Scientist: How does a small helical binder cover a stretch of greasy side chains while accommodating the lysines and arginine around it? That is the problem at this site on a DUF3703 domain-containing protein from Leptospira.

The target sequence is: MNKLLKSAFDAEMQIAKNLFNTADFKMCFHHLERAHILGQRNAIPHTVNHWWMLKVGLKLHDSHEVRGQLLRILVAGIGSIFGRVPIGNTGGANIGIMQTMPIPPDLQEIFIRLNR

The starting minibinder, 74 residues long, is: MESPEFIDAVVRIALLAMIASFMFQLKEKGNKKFYDKAEKLKKKLEAGMPTEDVTEEFERIYNEFEEDEERKNQ

Colleague: All the structures and binding effects we discuss are computed, and none is measured. Each binder mutant is compared with the parent, meaning the best design up to that point.

Scientist: Take Val10Ile/Ala14Val, in the binder's first helix. Val10 rests against target Leu70 and Leu74, and Ala14 against target Ile73. What happens?

Colleague: The pair is predicted to diminish binding, so the parent stays. The mutant cannot be placed reliably on the target. Extra bulk may crowd this face, but neither mutation can be singled out.

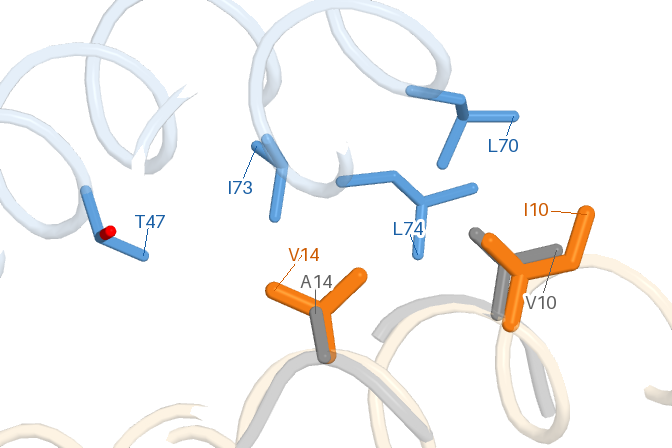
Val10Ile/Ala14Val is laid onto the parent's pose near target Thr47, Leu70, Ile73 and Leu74, with old side chains gray, new ones orange and target residues blue. Only one of the repeated predictions is pictured each time, with dashes for its possible hydrogen bonds; the description keeps to bonds found in a majority of the models.

Scientist: In the third helix, Glu70 lies against target Lys3 and forms a salt bridge with it. What about Glu70Pro?

Colleague: It ranks about level and is not kept. Proline finds no lasting partner and the binder shifts, which suggests that this salt bridge is dispensable.

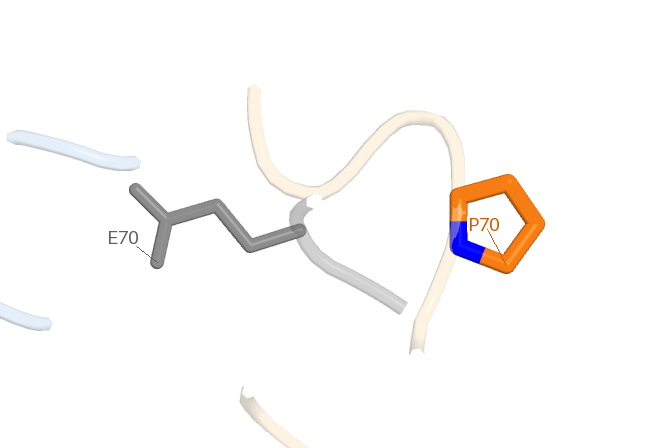
Glu70Pro is shown with the old binder laid onto the new pose and no target residue near enough to draw.

Scientist: Ile7, in the first helix, touches target Val66 and Leu70. How does Ile7Val fare?

Colleague: Predicted binding is essentially unchanged, and Ile7 stays. The shorter valine only grazes target Leu58 and Val66, the pose moves, and binder Val10 leaves target Leu74. The contacts don't explain why that costs so little.

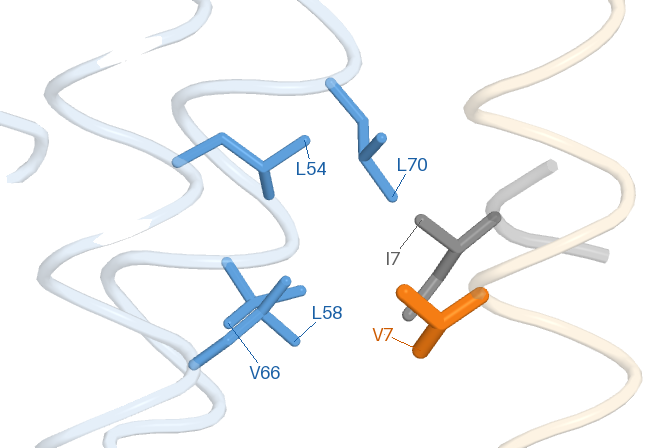
Ile7Val appears with target Leu54, Leu58, Val66 and Leu70.

Scientist: Thr55, in the third helix, meets target Trp51. What does Thr55Phe do?

Colleague: It brings a large predicted gain and becomes the parent. Phe55 spans target Thr47, Val48 and Trp51, while binder Ile13 picks up target Leu74. The ring probably buries nonpolar surface that the small, polar threonine leaves uncovered.

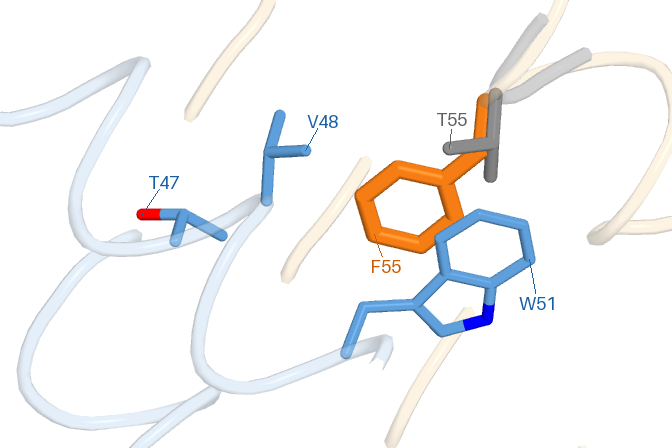
Thr55Phe is shown beside target Thr47, Val48 and Trp51.

Scientist: Phe55Trp/Asn63Ile changes that ring along with Asn63, which hydrogen-bonds to target Lys6 from the same helix. The result?

Colleague: The mutant underperforms in silico and is dropped. Trp55 reaches the same residues as phenylalanine, Ile63 has no stable partner, and other contacts go, including binder Glu52 against target Trp51. The bigger ring, the missing hydrogen bond or both could be responsible.

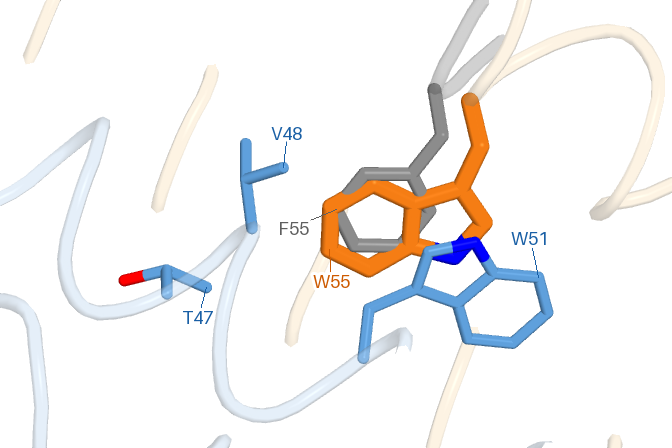
Phe55Trp is drawn with target Thr47, Val48 and Trp51.

Scientist: Nearby, Phe58 leans on target Ile44. How about Phe58Tyr?

Colleague: That ranks lower, so the parent stands. Tyrosine still meets target Ile44, and binder Val11 gains target Trp51, but binder Glu70 loses its salt bridge. The added hydroxyl may be poorly accommodated beside a nonpolar side chain.

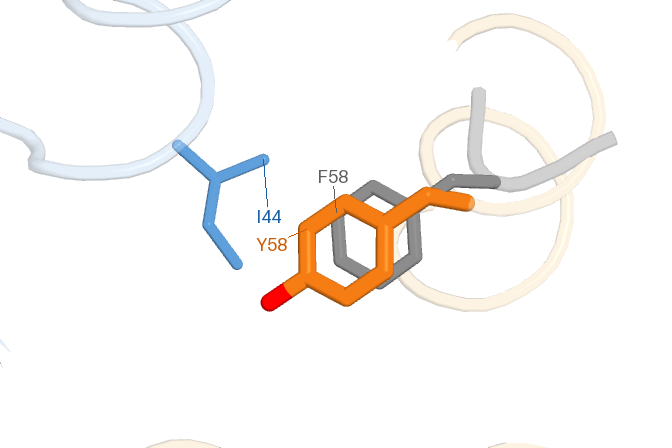
Phe58Tyr appears next to target Ile44.

Scientist: Glu2, in the binder's opening loop, just brushes target Arg67 and Leu70. What comes of Glu2Pro?

Colleague: It is predicted to boost binding and is carried forward. Pro2 nestles against target Val66, Arg67 and Leu70, while binder Phe6 gains target Leu70 and binder Ile7 gains target Val66. Proline's nonpolar ring and restricted backbone plausibly settle this end of the binder.

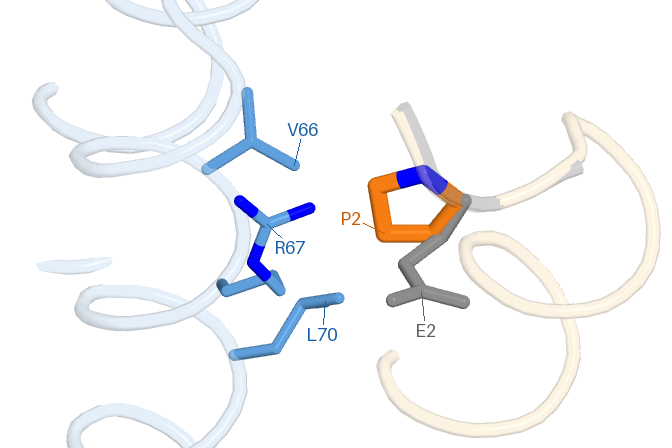
Glu2Pro is shown with target Val66, Arg67 and Leu70.

Scientist: Consider Val10Trp/Gln25Phe, both in the first helix. Val10 touches target Leu70 and Leu74, whereas Gln25 has no regular partner.

Colleague: The predicted loss is large, and neither is kept. Trp10 contacts target Leu70 and hydrogen-bonds to its backbone, and Phe25 reaches target Ile81. However, binder Pro2 and Phe6 lose target Leu70, and binder Ile7 loses target Val66. The bulky indole may displace its neighbors, though its effect isn't isolated.

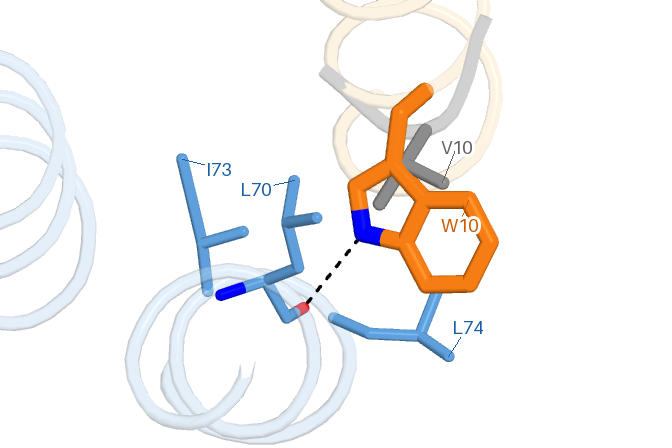
Val10Trp is drawn beside target Leu70, Ile73 and Leu74.

Scientist: The binder's Met1 lies against target His61, Ser63 and Val66. What does Met1His give?

Colleague: A mutant much less likely to bind, by the model, so methionine stays. Histidine hydrogen-bonds to target Ser63 but gives up the packing, apparently a poor trade.

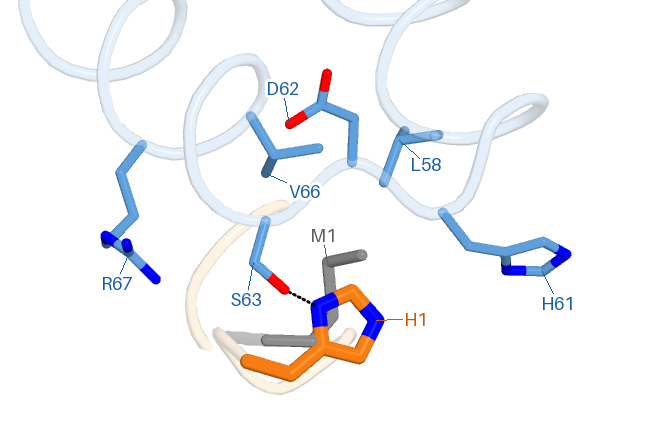
Met1His appears among target Leu58, His61, Asp62, Ser63, Val66 and Arg67.

Scientist: And Met1Trp, starting from those same methionine contacts?

Colleague: It ranks far lower and is set aside. Tryptophan covers target Leu58, His61, Asp62, Ser63 and Val66, yet binder Ile7 loses target Val66. Perhaps fitting the rigid ring disturbs the helix behind it. Broader contact need not mean a better fit.

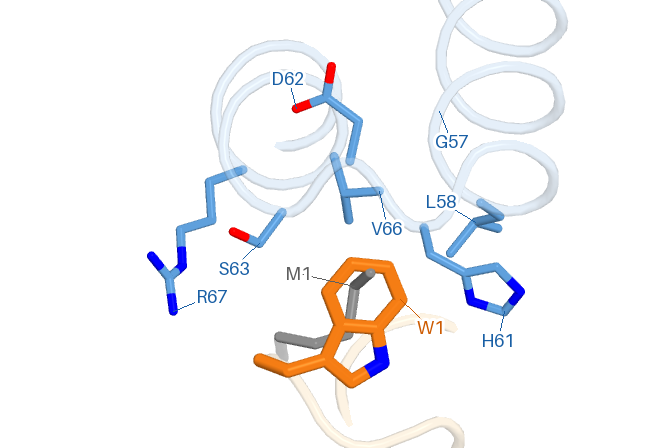
Met1Trp is shown with target Gly57, Leu58, His61, Asp62, Ser63, Val66 and Arg67.

Scientist: Met1Asp/Tyr62Leu replaces that methionine and also Tyr62, which touches target Ile44 from the third helix. Where does it land?

Colleague: It is predicted to diminish binding sharply, leaving the parent in place. Leu62 retains target Ile44, but Asp1 only skims target His61 and Ser63. Binder Pro2 loses target Arg67, and binder Ile7 trades target Val66 for target Leu58. A carboxylate may be unwelcome here, although Tyr62Leu could share the blame.

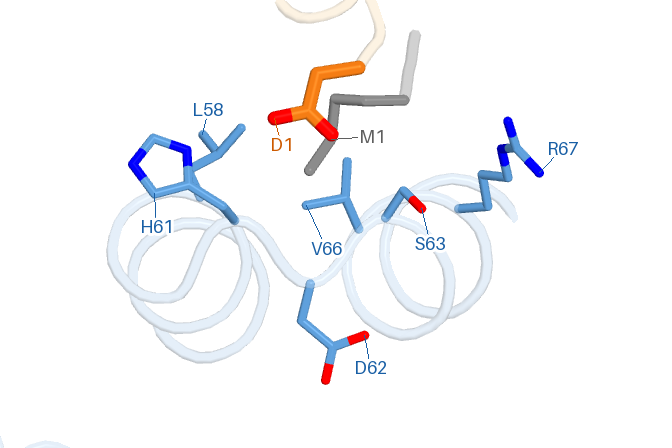
Met1Asp is drawn near target Leu58, His61, Asp62, Ser63, Val66 and Arg67.

Scientist: Pro2 sits against target Val66, Arg67 and Leu70. What follows from Pro2Lys?

Colleague: A large predicted loss, so proline remains. Lysine makes no persistent contact, binder Phe6 loses target Leu70, and binder Ala17 loses target Ile78. The loop probably loosens, and target Arg67 may repel the positive charge.

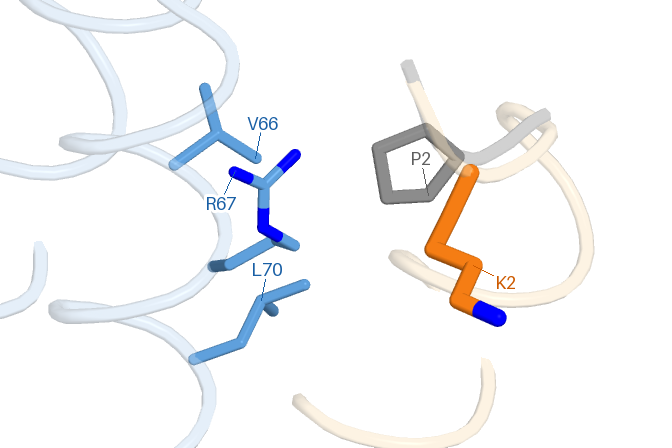
Pro2Lys appears beside target Val66, Arg67 and Leu70.

Scientist: What about Met18Leu/Phe58Leu? Met18, in the first helix, touches target Ile44 and Thr47 and shares a backbone hydrogen bond with target Gly77. Phe58 also meets target Ile44.

Colleague: This mutant outperforms the parent in silico and replaces it. Leu18 contacts target Ala43, Ile44 and Thr47 without that hydrogen bond, and binder Leu58 keeps target Ile44. Binder Glu66 gains a hydrogen bond to the backbone of target Met1. The leucines may fit around target Ile44 more comfortably, but the credit can't be divided.

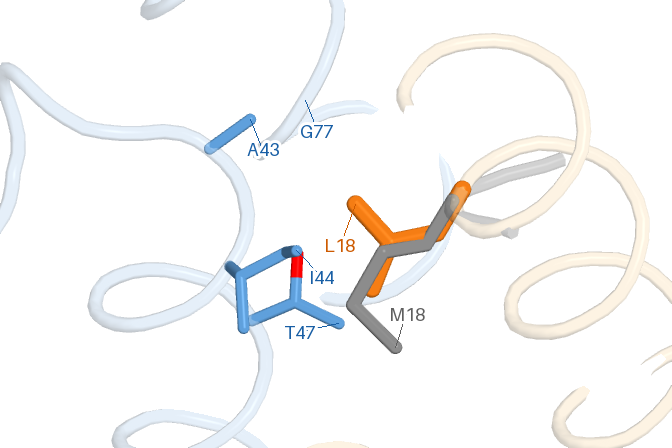
Met18Leu is shown with target Ala43, Ile44, Thr47 and Gly77.

Scientist: Ala14 now rests on target Ile73 and Leu74. How does Ala14Ile compare?

Colleague: It ranks lower and is not adopted. Isoleucine touches the same residues, while binder Val10 loses target Leu74. That suggests a tight spot where a branched side chain props the helices apart.

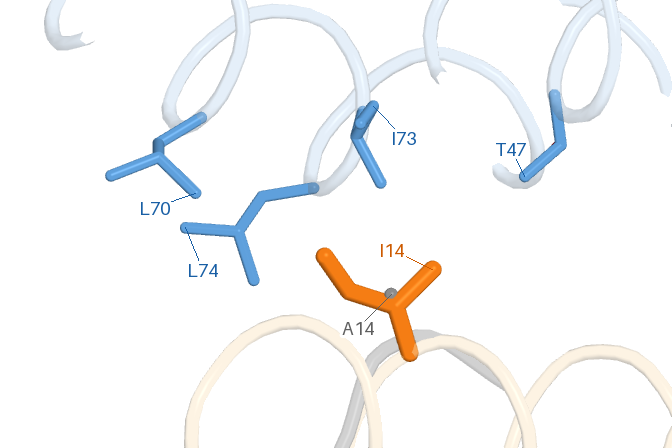
Ala14Ile is drawn with target Thr47, Leu70, Ile73 and Leu74.

Scientist: Take Met1Ser/Thr51Val. Binder Met1 currently contacts target His61, Asp62, Ser63 and Val66, while Thr51, in the third helix, has no consistent partner.

Colleague: The pair gives a predicted gain, and both join the parent. Ser1 hardly reaches target Ser63, but Val51 settles against target Trp51. Swapping threonine's hydroxyl for a methyl may pay for the lost methionine contacts, or small, neutral serine may itself suit the terminus. Neither is tested alone.

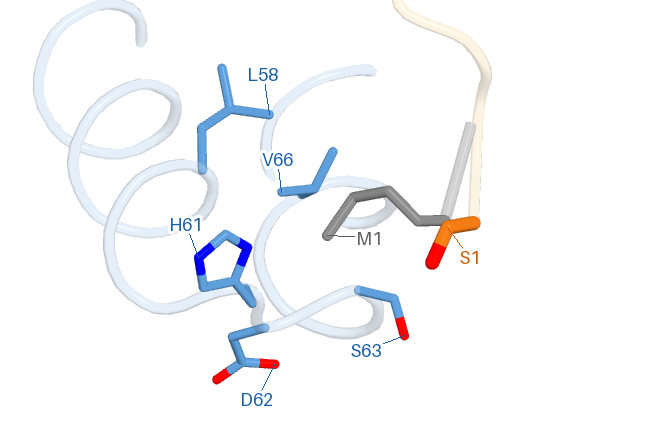
Met1Ser appears near target Leu58, His61, Asp62, Ser63 and Val66.

Scientist: In the first helix, Phe6 covers target Leu70, and Leu18 meets target Ala43, Ile44 and Thr47. What does Phe6Asn/Leu18Phe do?

Colleague: It underperforms badly in silico and is discarded. Asn6 lets go of the target, and Phe18 contacts target Thr47, Ile73, Ala76 and Gly77, leaving Ala43 and Ile44. Uncovering either nonpolar patch could account for the loss.

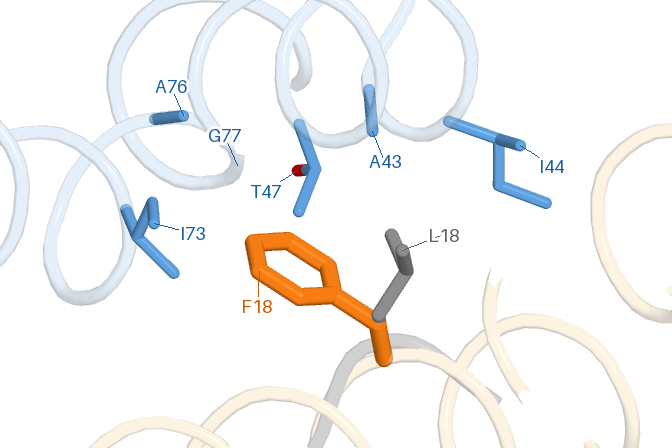
Leu18Phe is shown among target Ala43, Ile44, Thr47, Ile73, Ala76 and Gly77.

Scientist: And Ala14Ile in the current parent, where alanine still touches target Ile73 and Leu74?

Colleague: It is less likely to bind, by the model, so Ala14 stays. Isoleucine keeps those partners, but this time binder Ile7 loses target Val66. Crowding again seems plausible.

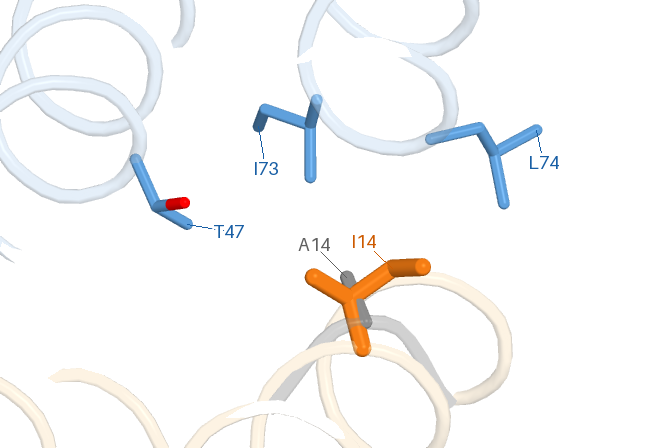
Ala14Ile appears with target Thr47, Ile73 and Leu74.

Scientist: Phe22, farther along that helix, lies against target Ile44. How does Phe22Thr fare?

Colleague: It roughly ties in the predictions, and Phe22 is retained. Threonine makes only glancing contact with target Ile44, while binder Ile13 gains target Leu74 and binder Tyr62 gains target Lys6, which may compensate.

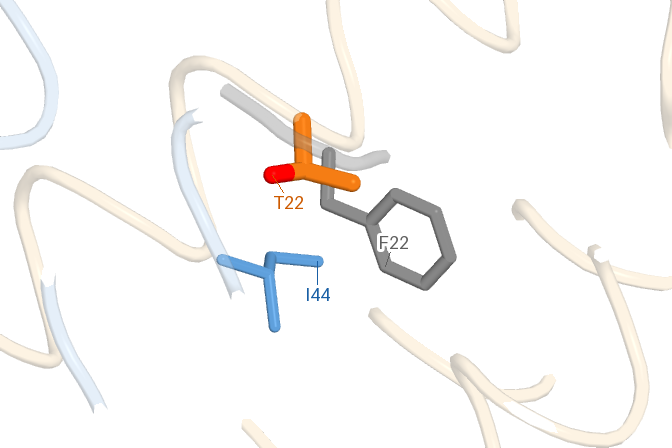
Phe22Thr is drawn beside target Ile44.

Scientist: What about Ser1Glu/Leu58Phe? Ser1 grazes target Ser63, and binder Leu58 touches target Ile44.

Colleague: That is a predicted loss, so the parent holds. Glu1 rests against target Ser63, and Phe58 keeps target Ile44. The contacts don't explain the drop, and either mutation could cause it.

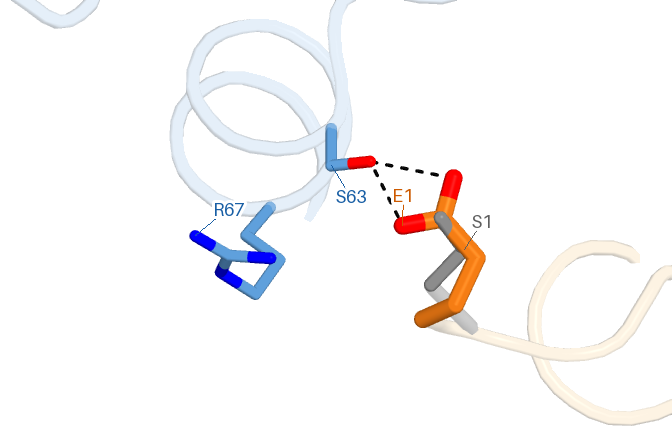
Ser1Glu is shown near target Ser63 and Arg67.

Scientist: Which design comes out best overall?

Colleague: The one carrying Met1Ser/Glu2Pro/Met18Leu/Thr51Val/Thr55Phe/Phe58Leu. It ranks far higher than the start, and its interface is predicted with confidence.

Its sequence is: SPSPEFIDAVVRIALLALIASFMFQLKEKGNKKFYDKAEKLKKKLEAGMPVEDVFEELERIYNEFEEDEERKNQ

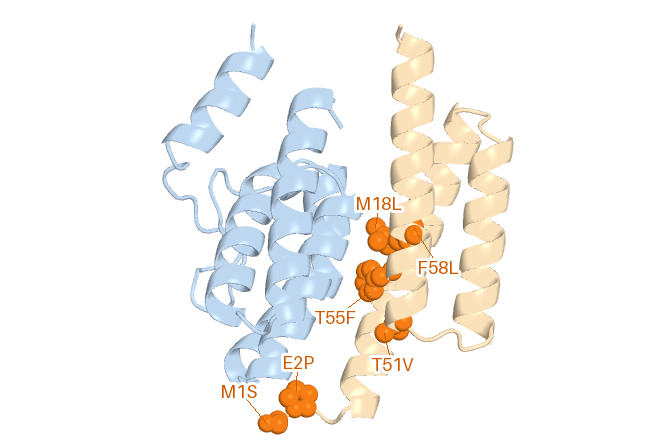
The whole final complex shows the target in pale blue and the binder in pale orange, with side chains that differ from the start as orange spheres.

Scientist: So what does this target want from a binder?

Colleague: The predictions favor nonpolar side chains sized to each patch. The clearest cases are phenylalanine at binder position 55, over target Thr47, Val48 and Trp51, and proline at position 2, against target Val66, Arg67 and Leu70. Binder Phe6, Ile7, Val10 and a small Ala14 follow the target ridge from Val66 to Leu74. Leucines at 18 and 58 around target Ile44 are favored as a pair, as is serine at 1 together with valine at 51.

Around the edge, binder Glu52 and Glu59 form modelled salt bridges with target Lys55 and Lys17, and binder Asn63 hydrogen-bonds to target Lys6, while binder positions 22 and 70 look more forgiving. The predictions argue against added bulk at 14 and possibly 10, tyrosine at 58, lysine at 2, and histidine, tryptophan or perhaps an acid at 1. They favor new contacts that leave the neighboring packing in place.